Client: Which surface of the target does this nanobody cover? The target is the bacterial UPF0235 protein A2359_04885: MRIYVRVTPRAGKNEVLKISEGEYKVKVTAPPERGRANEKVIELLACHFEVPKSLVKIIAGKTARVKIIDVG

The starting binder, numbered sequentially rather than by an antibody scheme, is: QVQLVESGGGLVQAGGSLRLSCAASGRTDNAELMGWFRQAPGKEREFVAVVDVGSGSPDYAHSVKGRFTISRDNAKNTVYLQMNSLKPEDTAVYYCAVILDSDESPFKVYWGQGTQVTVSS

Predicted complex (target, then binder):
């Protein structure tokens, strides 16, 4: 399953919001530097979709606020 | 609204090359990613390549890395996919995609109509 995710780093809370089918907004409290925000995004999406973190992969946009992510 | 027009598809023999173009028009100022996906018959649409609009940094699917090159002409809002060393498994409809996001423009993925690429053995 491929999804498109807008990430807001340094947010007040961690949150996953479904915008439409396959499109999500993810807020993370973590800073964007050194992949910290990306690690938290993977954790939150794994929890949201009830899958292991190893099945959540950022395939594009690793340094962008908008990411292409495979789940499963 | 964003409109995407793909071109450059066609029939080519294995080992050949094609260059795809995608011209974007409309409200593209907040584009974050531009790139290409493809869909072969009976398969799901798969990622091929994207470029980060701000940094120019590309990302590629493992299956095409080293053979395909994505590039962008900022002045023309056009993204290109140079496809070399084509294989029959590259046969698919290739779709251009643009991903926009800003506080004023809701998060949105726009798709082109697709261009057919057929690689014969």
């Amino acid at each position: 399953m491929r999804i498109y995710v807008r990430v807001t780093p340094r947010a007040g809370k961690n949150e996953v919001l479904k915008i439409s089918e396959g499109e999500y907004k993810v807020k993370v409290t973590a800073p964007p530097e050194r992949g910290r925000a990306n690690e938290k995004v993977i954790e939150l999406l794994a929890c949201h979709f009830e899958v292991p973190k190893s099945l959540v992969k950022i395939i594009a946009g690793k340094t962008a606020r908008v990411k292409i992510i495979d789940v499963g | 609204q964003v409109q995407l027009v793909e071109s450059g598809g066609g029939l080519v023999q294995a080992g050949g090359s094609l260059r795809l173009s995608c011209a974007a028009s409309g409200r593209t100022d907040n584009a974050e990613l531009m790139g290409w996906f493809r869909q072969a018959p009976g398969k799901e649409r798969e990622f091929v390549a994207v470029v980060d609009v701000g940094s120019g940094s590309p990302d590629y699917a493992h299956s095409v890395k080293g053979r395909f090159t994505i590039s962008r002409d900022n002045a023309k809002n056009t993204v290109y996919l140079q496809m070399n060393s084509l294989k029959p498994e590259d046969t698919a409809v290739y779709y251009c995609a643009v991903i926009l996001d800003s506080d004023e423009s809701p998060f949105k993925v726009y798709w082109g109509q697709g261009t057919q690429v057929t690689v014969s053995s």

Consultant: It covers a face of beta strands and an adjoining loop, including target Y4, R6, V66 and I68. All structures and binding outcomes here are computed predictions, not assay results.

Client: Step 1 mutates the binder from L to P at position 33 in CDR1, and D to S at 101 in CDR3. L33 touches target G61 and I68; D101 forms a salt bridge with target R6. Is the variant a poorer binder?

Consultant: Yes, it is predicted to be poorer, so the starting design stays. No reliable pose emerges. Losing either the hydrophobic contact or the charge pair could be responsible.

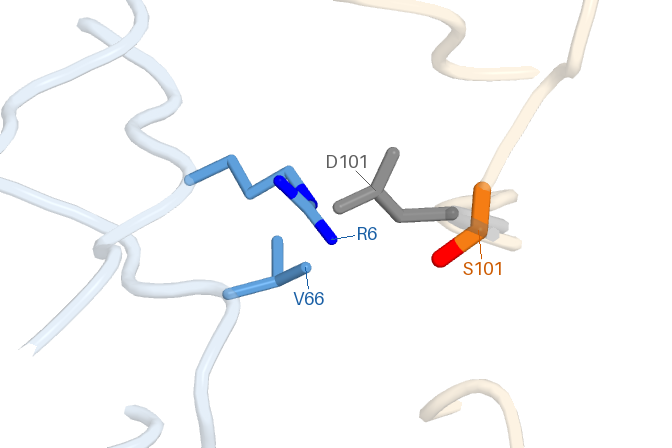
D to S at 101, overlaid on the earlier pose near target R6 and V66, with old side chains gray, new ones orange and target residues blue. Only one of the repeated predictions is pictured each time, with dashes for its possible hydrogen bonds; the text goes by what most predictions agree on, which may be fewer bonds.

Client: Step 2 is G to R at 54 in CDR2, and F to V at 107 in CDR3. G54 has no lasting contact; F107 meets target Y4, E23 and V66. The variant binds about as well as the starting design: true or false?

Consultant: False; predicted binding improves, and both mutations carry forward. V107 touches target Y4, R6 and E23, while R54 sits near the like-charged target R65. That charge is an unlikely help, so the smaller valine may fit better, though neither mutation is isolated.

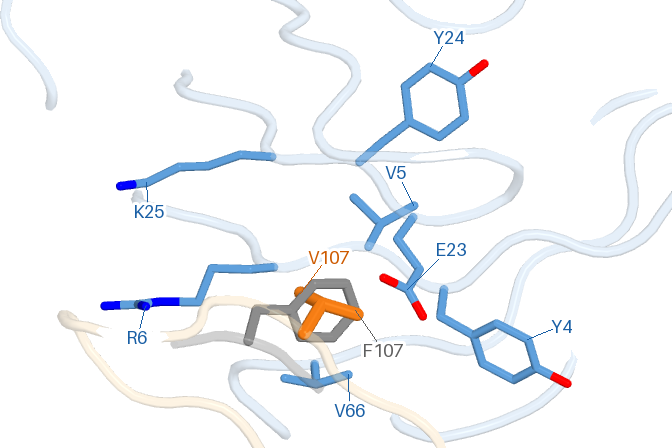
F to V at 107, with target Y4, R6, E23 and V66.

Client: Step 3 is S to Q at 105 and P to N at 106, in CDR3. S105 has no stable contact; P106 grazes target I19. Would this raise or lower binding relative to the best design so far?

Consultant: Raise it, the prediction says, and both are kept. Q105 lies against target R6, and N106 against I19, with a hydrogen bond to target K25. The amide side chains plausibly suit this partly polar edge.

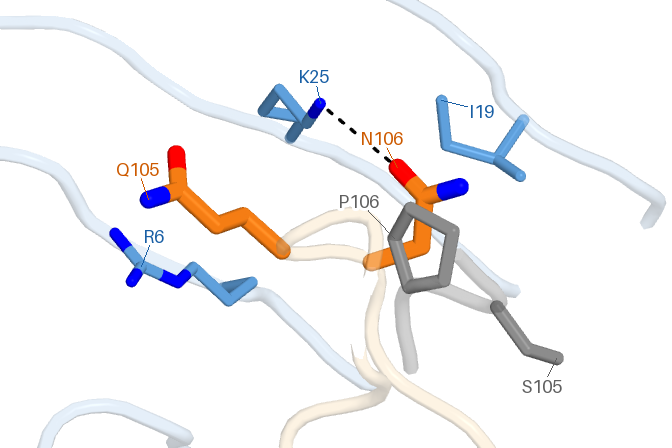
S to Q at 105 and P to N at 106, with target R6, I19 and K25.

Client: Step 4 is E to G at 32 in CDR1, and D to E at 52 in CDR2. E32 rests against target V66; D52 brushes target T63 and A64. Does the binder hold on any differently?

Consultant: Yes, its modelled hold weakens, so both are dropped. E52 gains hydrogen bonds to target T63 and the K62 backbone, but G32 loses contact. Removing that side chain may cost more than the bonds return.

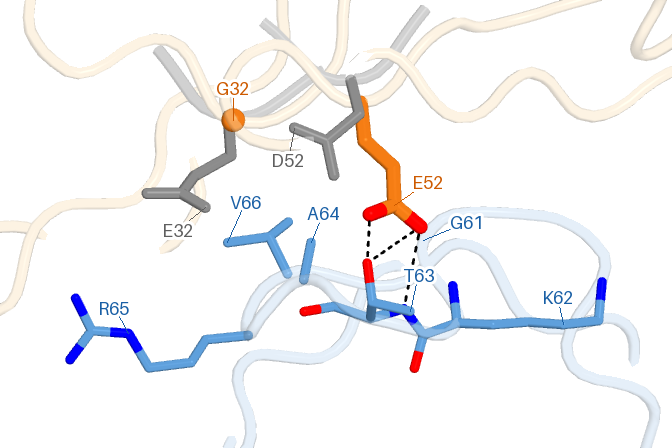
E to G at 32 and D to E at 52, with target K62, T63 and V66.

Client: Step 5 is L to F at 33, and L to I at 100 in CDR3. L33 now touches target G61, V66 and I68; L100 skims V66. Is this a poorer binder?

Consultant: Yes, by prediction, and it is discarded. I100 makes no lasting contact. F33 loses target I68, as do binder framework residues F37 and F47, suggesting that the ring disturbs this hydrophobic cluster.

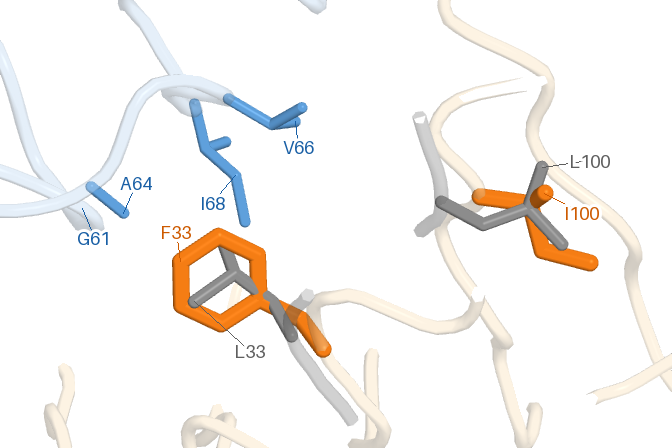
L to F at 33 and L to I at 100, with target G61, V66 and I68.

Client: Step 6 is D to G at 101 and V to I at 109, in CDR3. D101 now pairs with target R6 and R65; V109 touches target Y4. Binding stays about equal: true or false?

Consultant: False; computed binding is worse, so neither stays. I109 still meets Y4, but G101 hardly reaches the arginines. The missing salt bridges are the likelier cause.

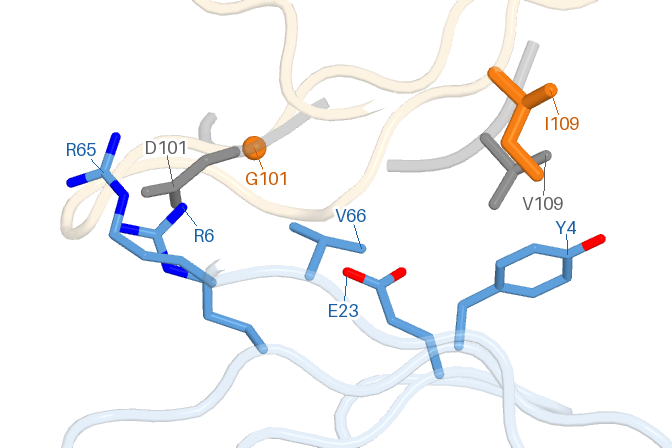
D to G at 101 and V to I at 109, with target Y4, R6 and R65.

Client: Step 7 is E to W at 32 and D to F at 101, replacing the contact with target V66 and those salt bridges. Would binding rise or fall?

Consultant: It is expected to fall sharply, and the pair is rejected. No trustworthy pose appears. Two bulky aromatics probably substitute badly for acids beside the target's arginines.

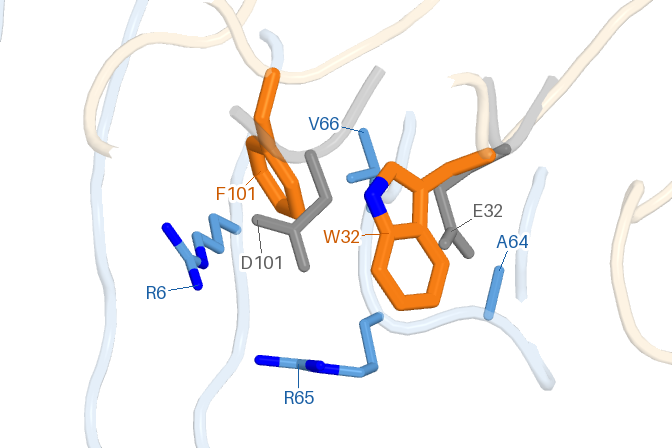
E to W at 32 and D to F at 101, with target R6, R65 and V66.

Client: Step 8 is N to W at 106 and V to F at 107. N106 touches target I19 and bonds to K25; V107 contacts target Y4, V5, E23 and V66. Does the hold change?

Consultant: Yes, the predicted hold is much weaker, so neither is kept. W106 retains I19 but loses the hydrogen bond; F107 gains target R6 but loses V5 and V66. This stretch seems to prefer compact side chains.

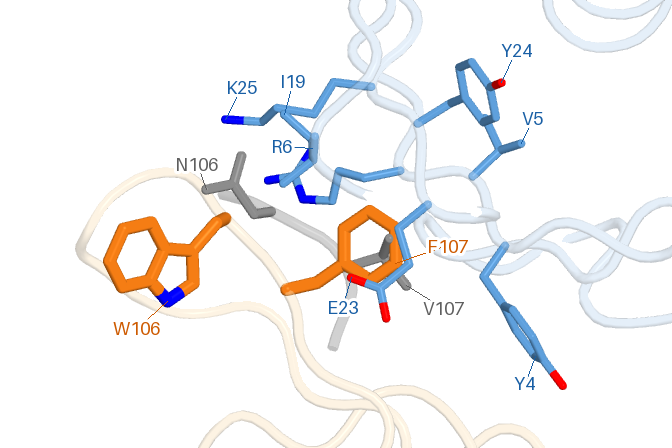
N to W at 106 and V to F at 107, with target Y4, V5, I19 and K25.

Client: Step 9 is E to V at 32, and D to F at 59 in CDR2. E32 touches target V66; D59 touches target A60 and hydrogen-bonds to the G61 backbone. Is the variant poorer?

Consultant: Yes, far poorer in the prediction, and it is set aside. Its pose is uncertain. Phenylalanine cannot supply aspartate's side-chain hydrogen bond, though either mutation may matter.

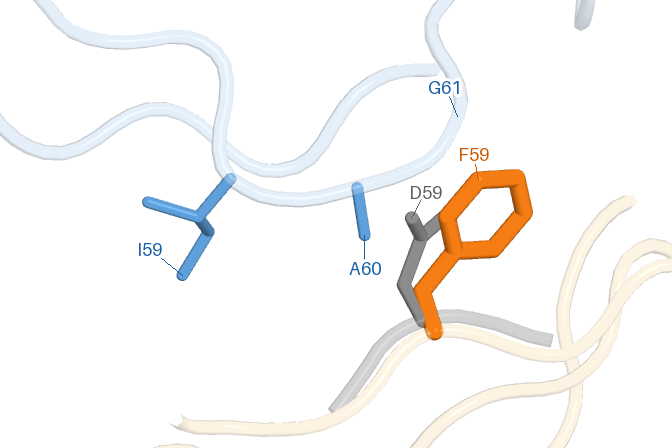
D to F at 59, overlaid on the earlier pose near target I59, A60 and G61.

Client: Step 10 is I to V at 99 in CDR3. I99 contacts target Y4, V66 and I68. Binding is about equal: true or false?

Consultant: False; modelled binding is far worse, so isoleucine stays. V99 keeps only V66. With one carbon fewer, it probably cannot span this hydrophobic patch.

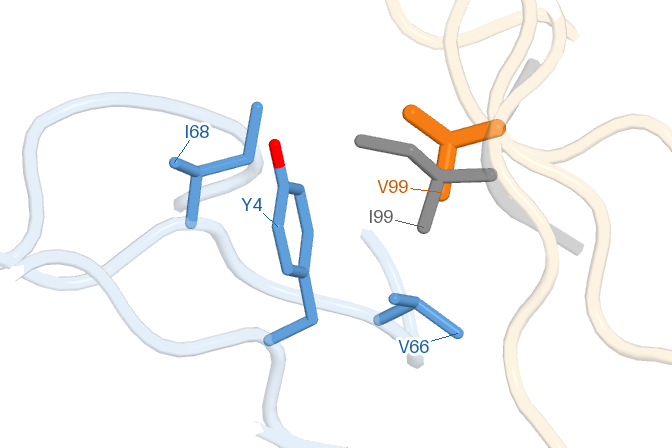
I to V at 99, with target Y4, V66 and I68.

Client: Step 11 is L to W at 100, where leucine just skims target V66. Would that raise or lower binding?

Consultant: Lower it, according to the prediction, so it is dropped. W100 finds no stable contact, and binder L33, F47 and N106 lose their links to target V66, I68 and K25, respectively. Its bulk may shift the loop.

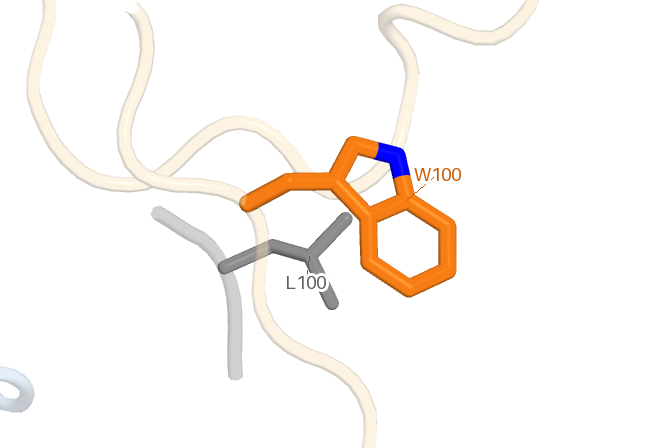
L to W at 100, with no target residue close enough to draw.

Client: Step 12 is D to T at 101 and K to E at 108, in CDR3. D101 bridges the two target arginines; K108 grazes target E23. Does the hold differ?

Consultant: Yes, the computed hold is far weaker, and both are discarded. No dependable pose results. Threonine cannot form salt bridges, and E108 might repel E23.

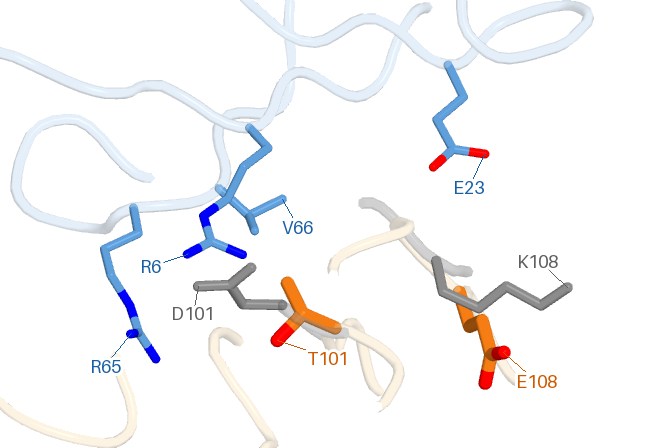
D to T at 101 and K to E at 108, with target R6, E23 and R65.

Client: Step 13 is N to L at 30 in CDR1, and Q to G at 105. N30 has no lasting contact; Q105 lies against target R6. Is this binder poorer?

Consultant: Yes, predicted to be much poorer, so neither stays. L30 remains out of contact, G105 only brushes the target, and binder N106 loses its bond to target K25. Glycine may remove useful packing and loosen the loop.

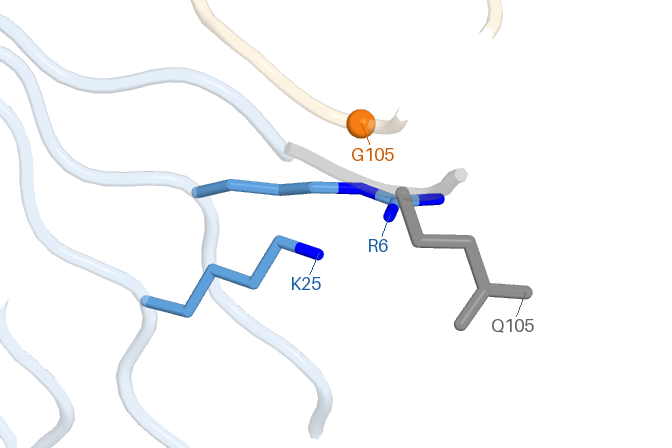
Q to G at 105, with target R6 and K25.

Client: Step 14 is I to L at 99, the residue touching target Y4, V66 and I68. It binds about as well as the best design so far: true or false?

Consultant: False; it is predicted to bind better, and leucine carries forward. L99 touches the same residues, so the contacts don't explain the gain. Perhaps its branching fits better while preserving the reach that valine lacks.

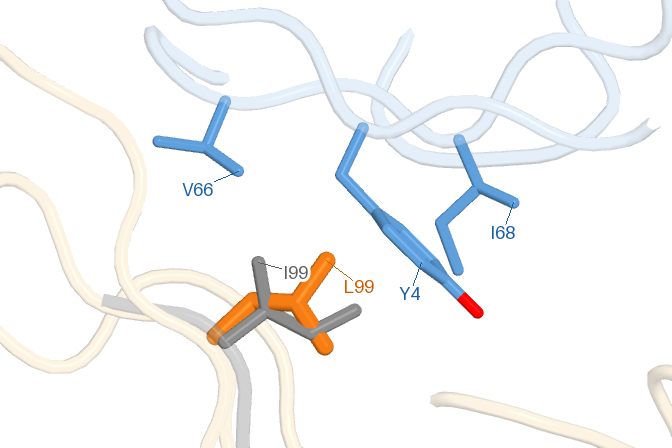
I to L at 99, with target Y4, V66 and I68.

Client: Step 15 is D to F at 101 and V to A at 109, residues that meet the target's arginines and Y4, respectively. Would binding rise or fall?

Consultant: Fall steeply, by prediction, and both are rejected. The pose is unreliable. Every replacement of D101 fares worse, suggesting its charge matters, although each comes with another mutation.

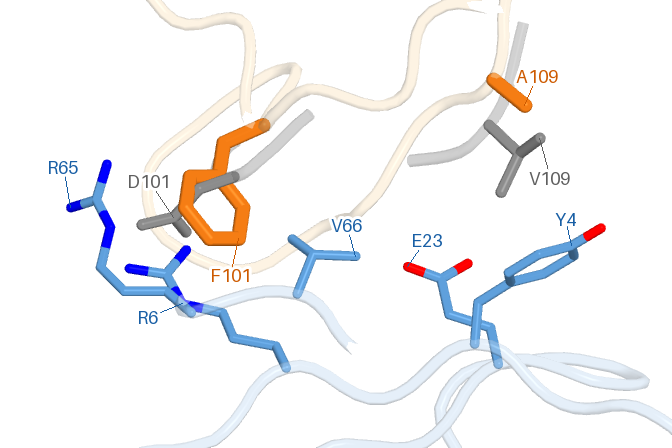
D to F at 101 and V to A at 109, with target Y4, R6 and R65.

Client: Step 16 is E to S at 32 and L to P at 33. E32 now touches target R65 and V66 and bonds to the R65 backbone; L33 meets target G61 and I68. Does the hold change?

Consultant: Yes, it is modelled as much weaker, so neither is retained. No convincing pose forms. Serine may be too short, and proline may distort CDR1.

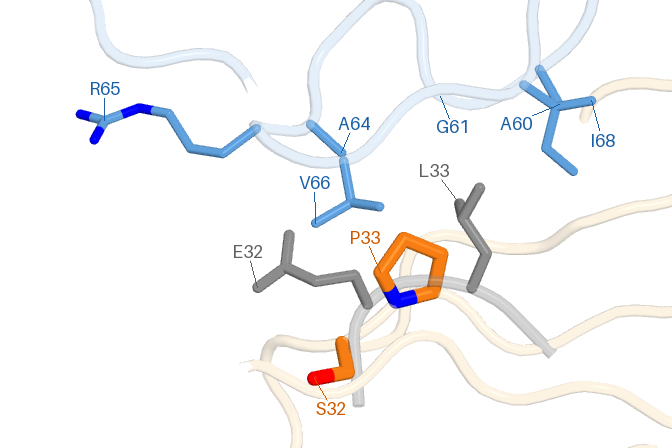
E to S at 32 and L to P at 33, with target G61, R65, V66 and I68.

Client: Step 17 is L to V at 100 and S to T at 102, in CDR3. L100 grazes target V66; S102 has no stable contact. Is the variant poorer?

Consultant: No, it is predicted to be better, and both carry forward. Neither gains a contact, though binder L33 regains target V66. An indirect effect on loop shape is possible, but the cause is unclear.

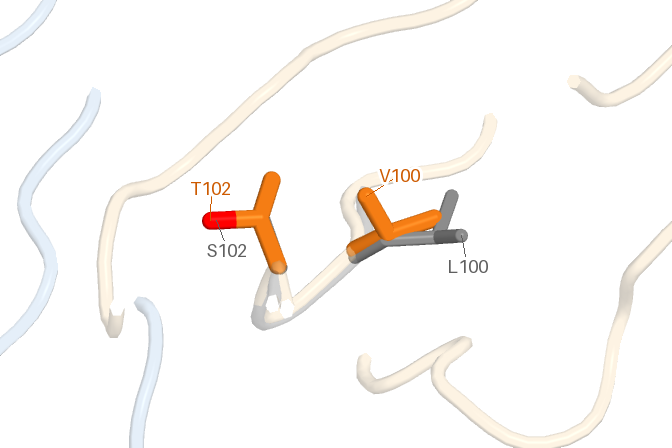
L to V at 100 and S to T at 102, with no target residue close enough to draw.

Client: Which design is best overall?

Consultant: The one combining steps 2, 3, 14 and 17. It is predicted to bind far better than the start, with a confidently modelled interface: QVQLVESGGGLVQAGGSLRLSCAASGRTDNAELMGWFRQAPGKEREFVAVVDVRSGSPDYAHSVKGRFTISRDNAKNTVYLQMNSLKPEDTAVYYCAVLVDTDEQNVKVYWGQGTQVTVSS

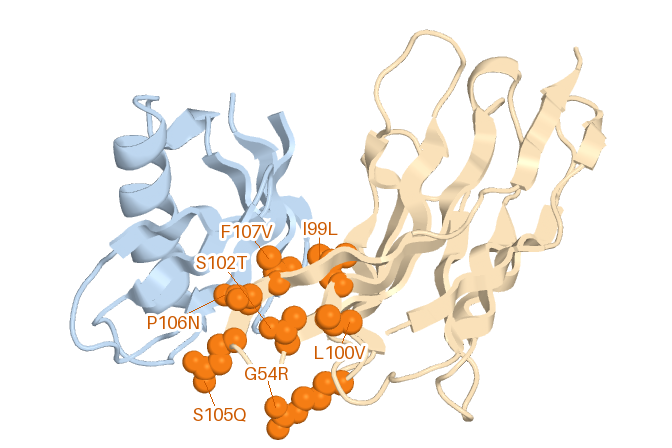
The final complex, with the target pale blue, the binder pale orange and side chains that differ from the start as orange spheres.

Client: What does this target want from a binder?

Consultant: The predictions favor hydrophobic cover over target Y4, V66 and I68, from binder L33, L99, V107 and V109, alongside framework F37 and F47. Position 99 has the clearest evidence: leucine beats isoleucine, and valine falls far behind.

Around that core, they favor acidic D101 between target R6 and R65, with E32 and D59 hydrogen-bonding to the target's loop backbone. Amides Q105 and N106 suit the edge formed by target R6, I19 and K25.

They disfavor tryptophan at binder position 100. With less certainty, since these mutations come in pairs, they also argue against removing the acids, proline or phenylalanine at 33, glycine at 105, and large aromatics at 106 and 107.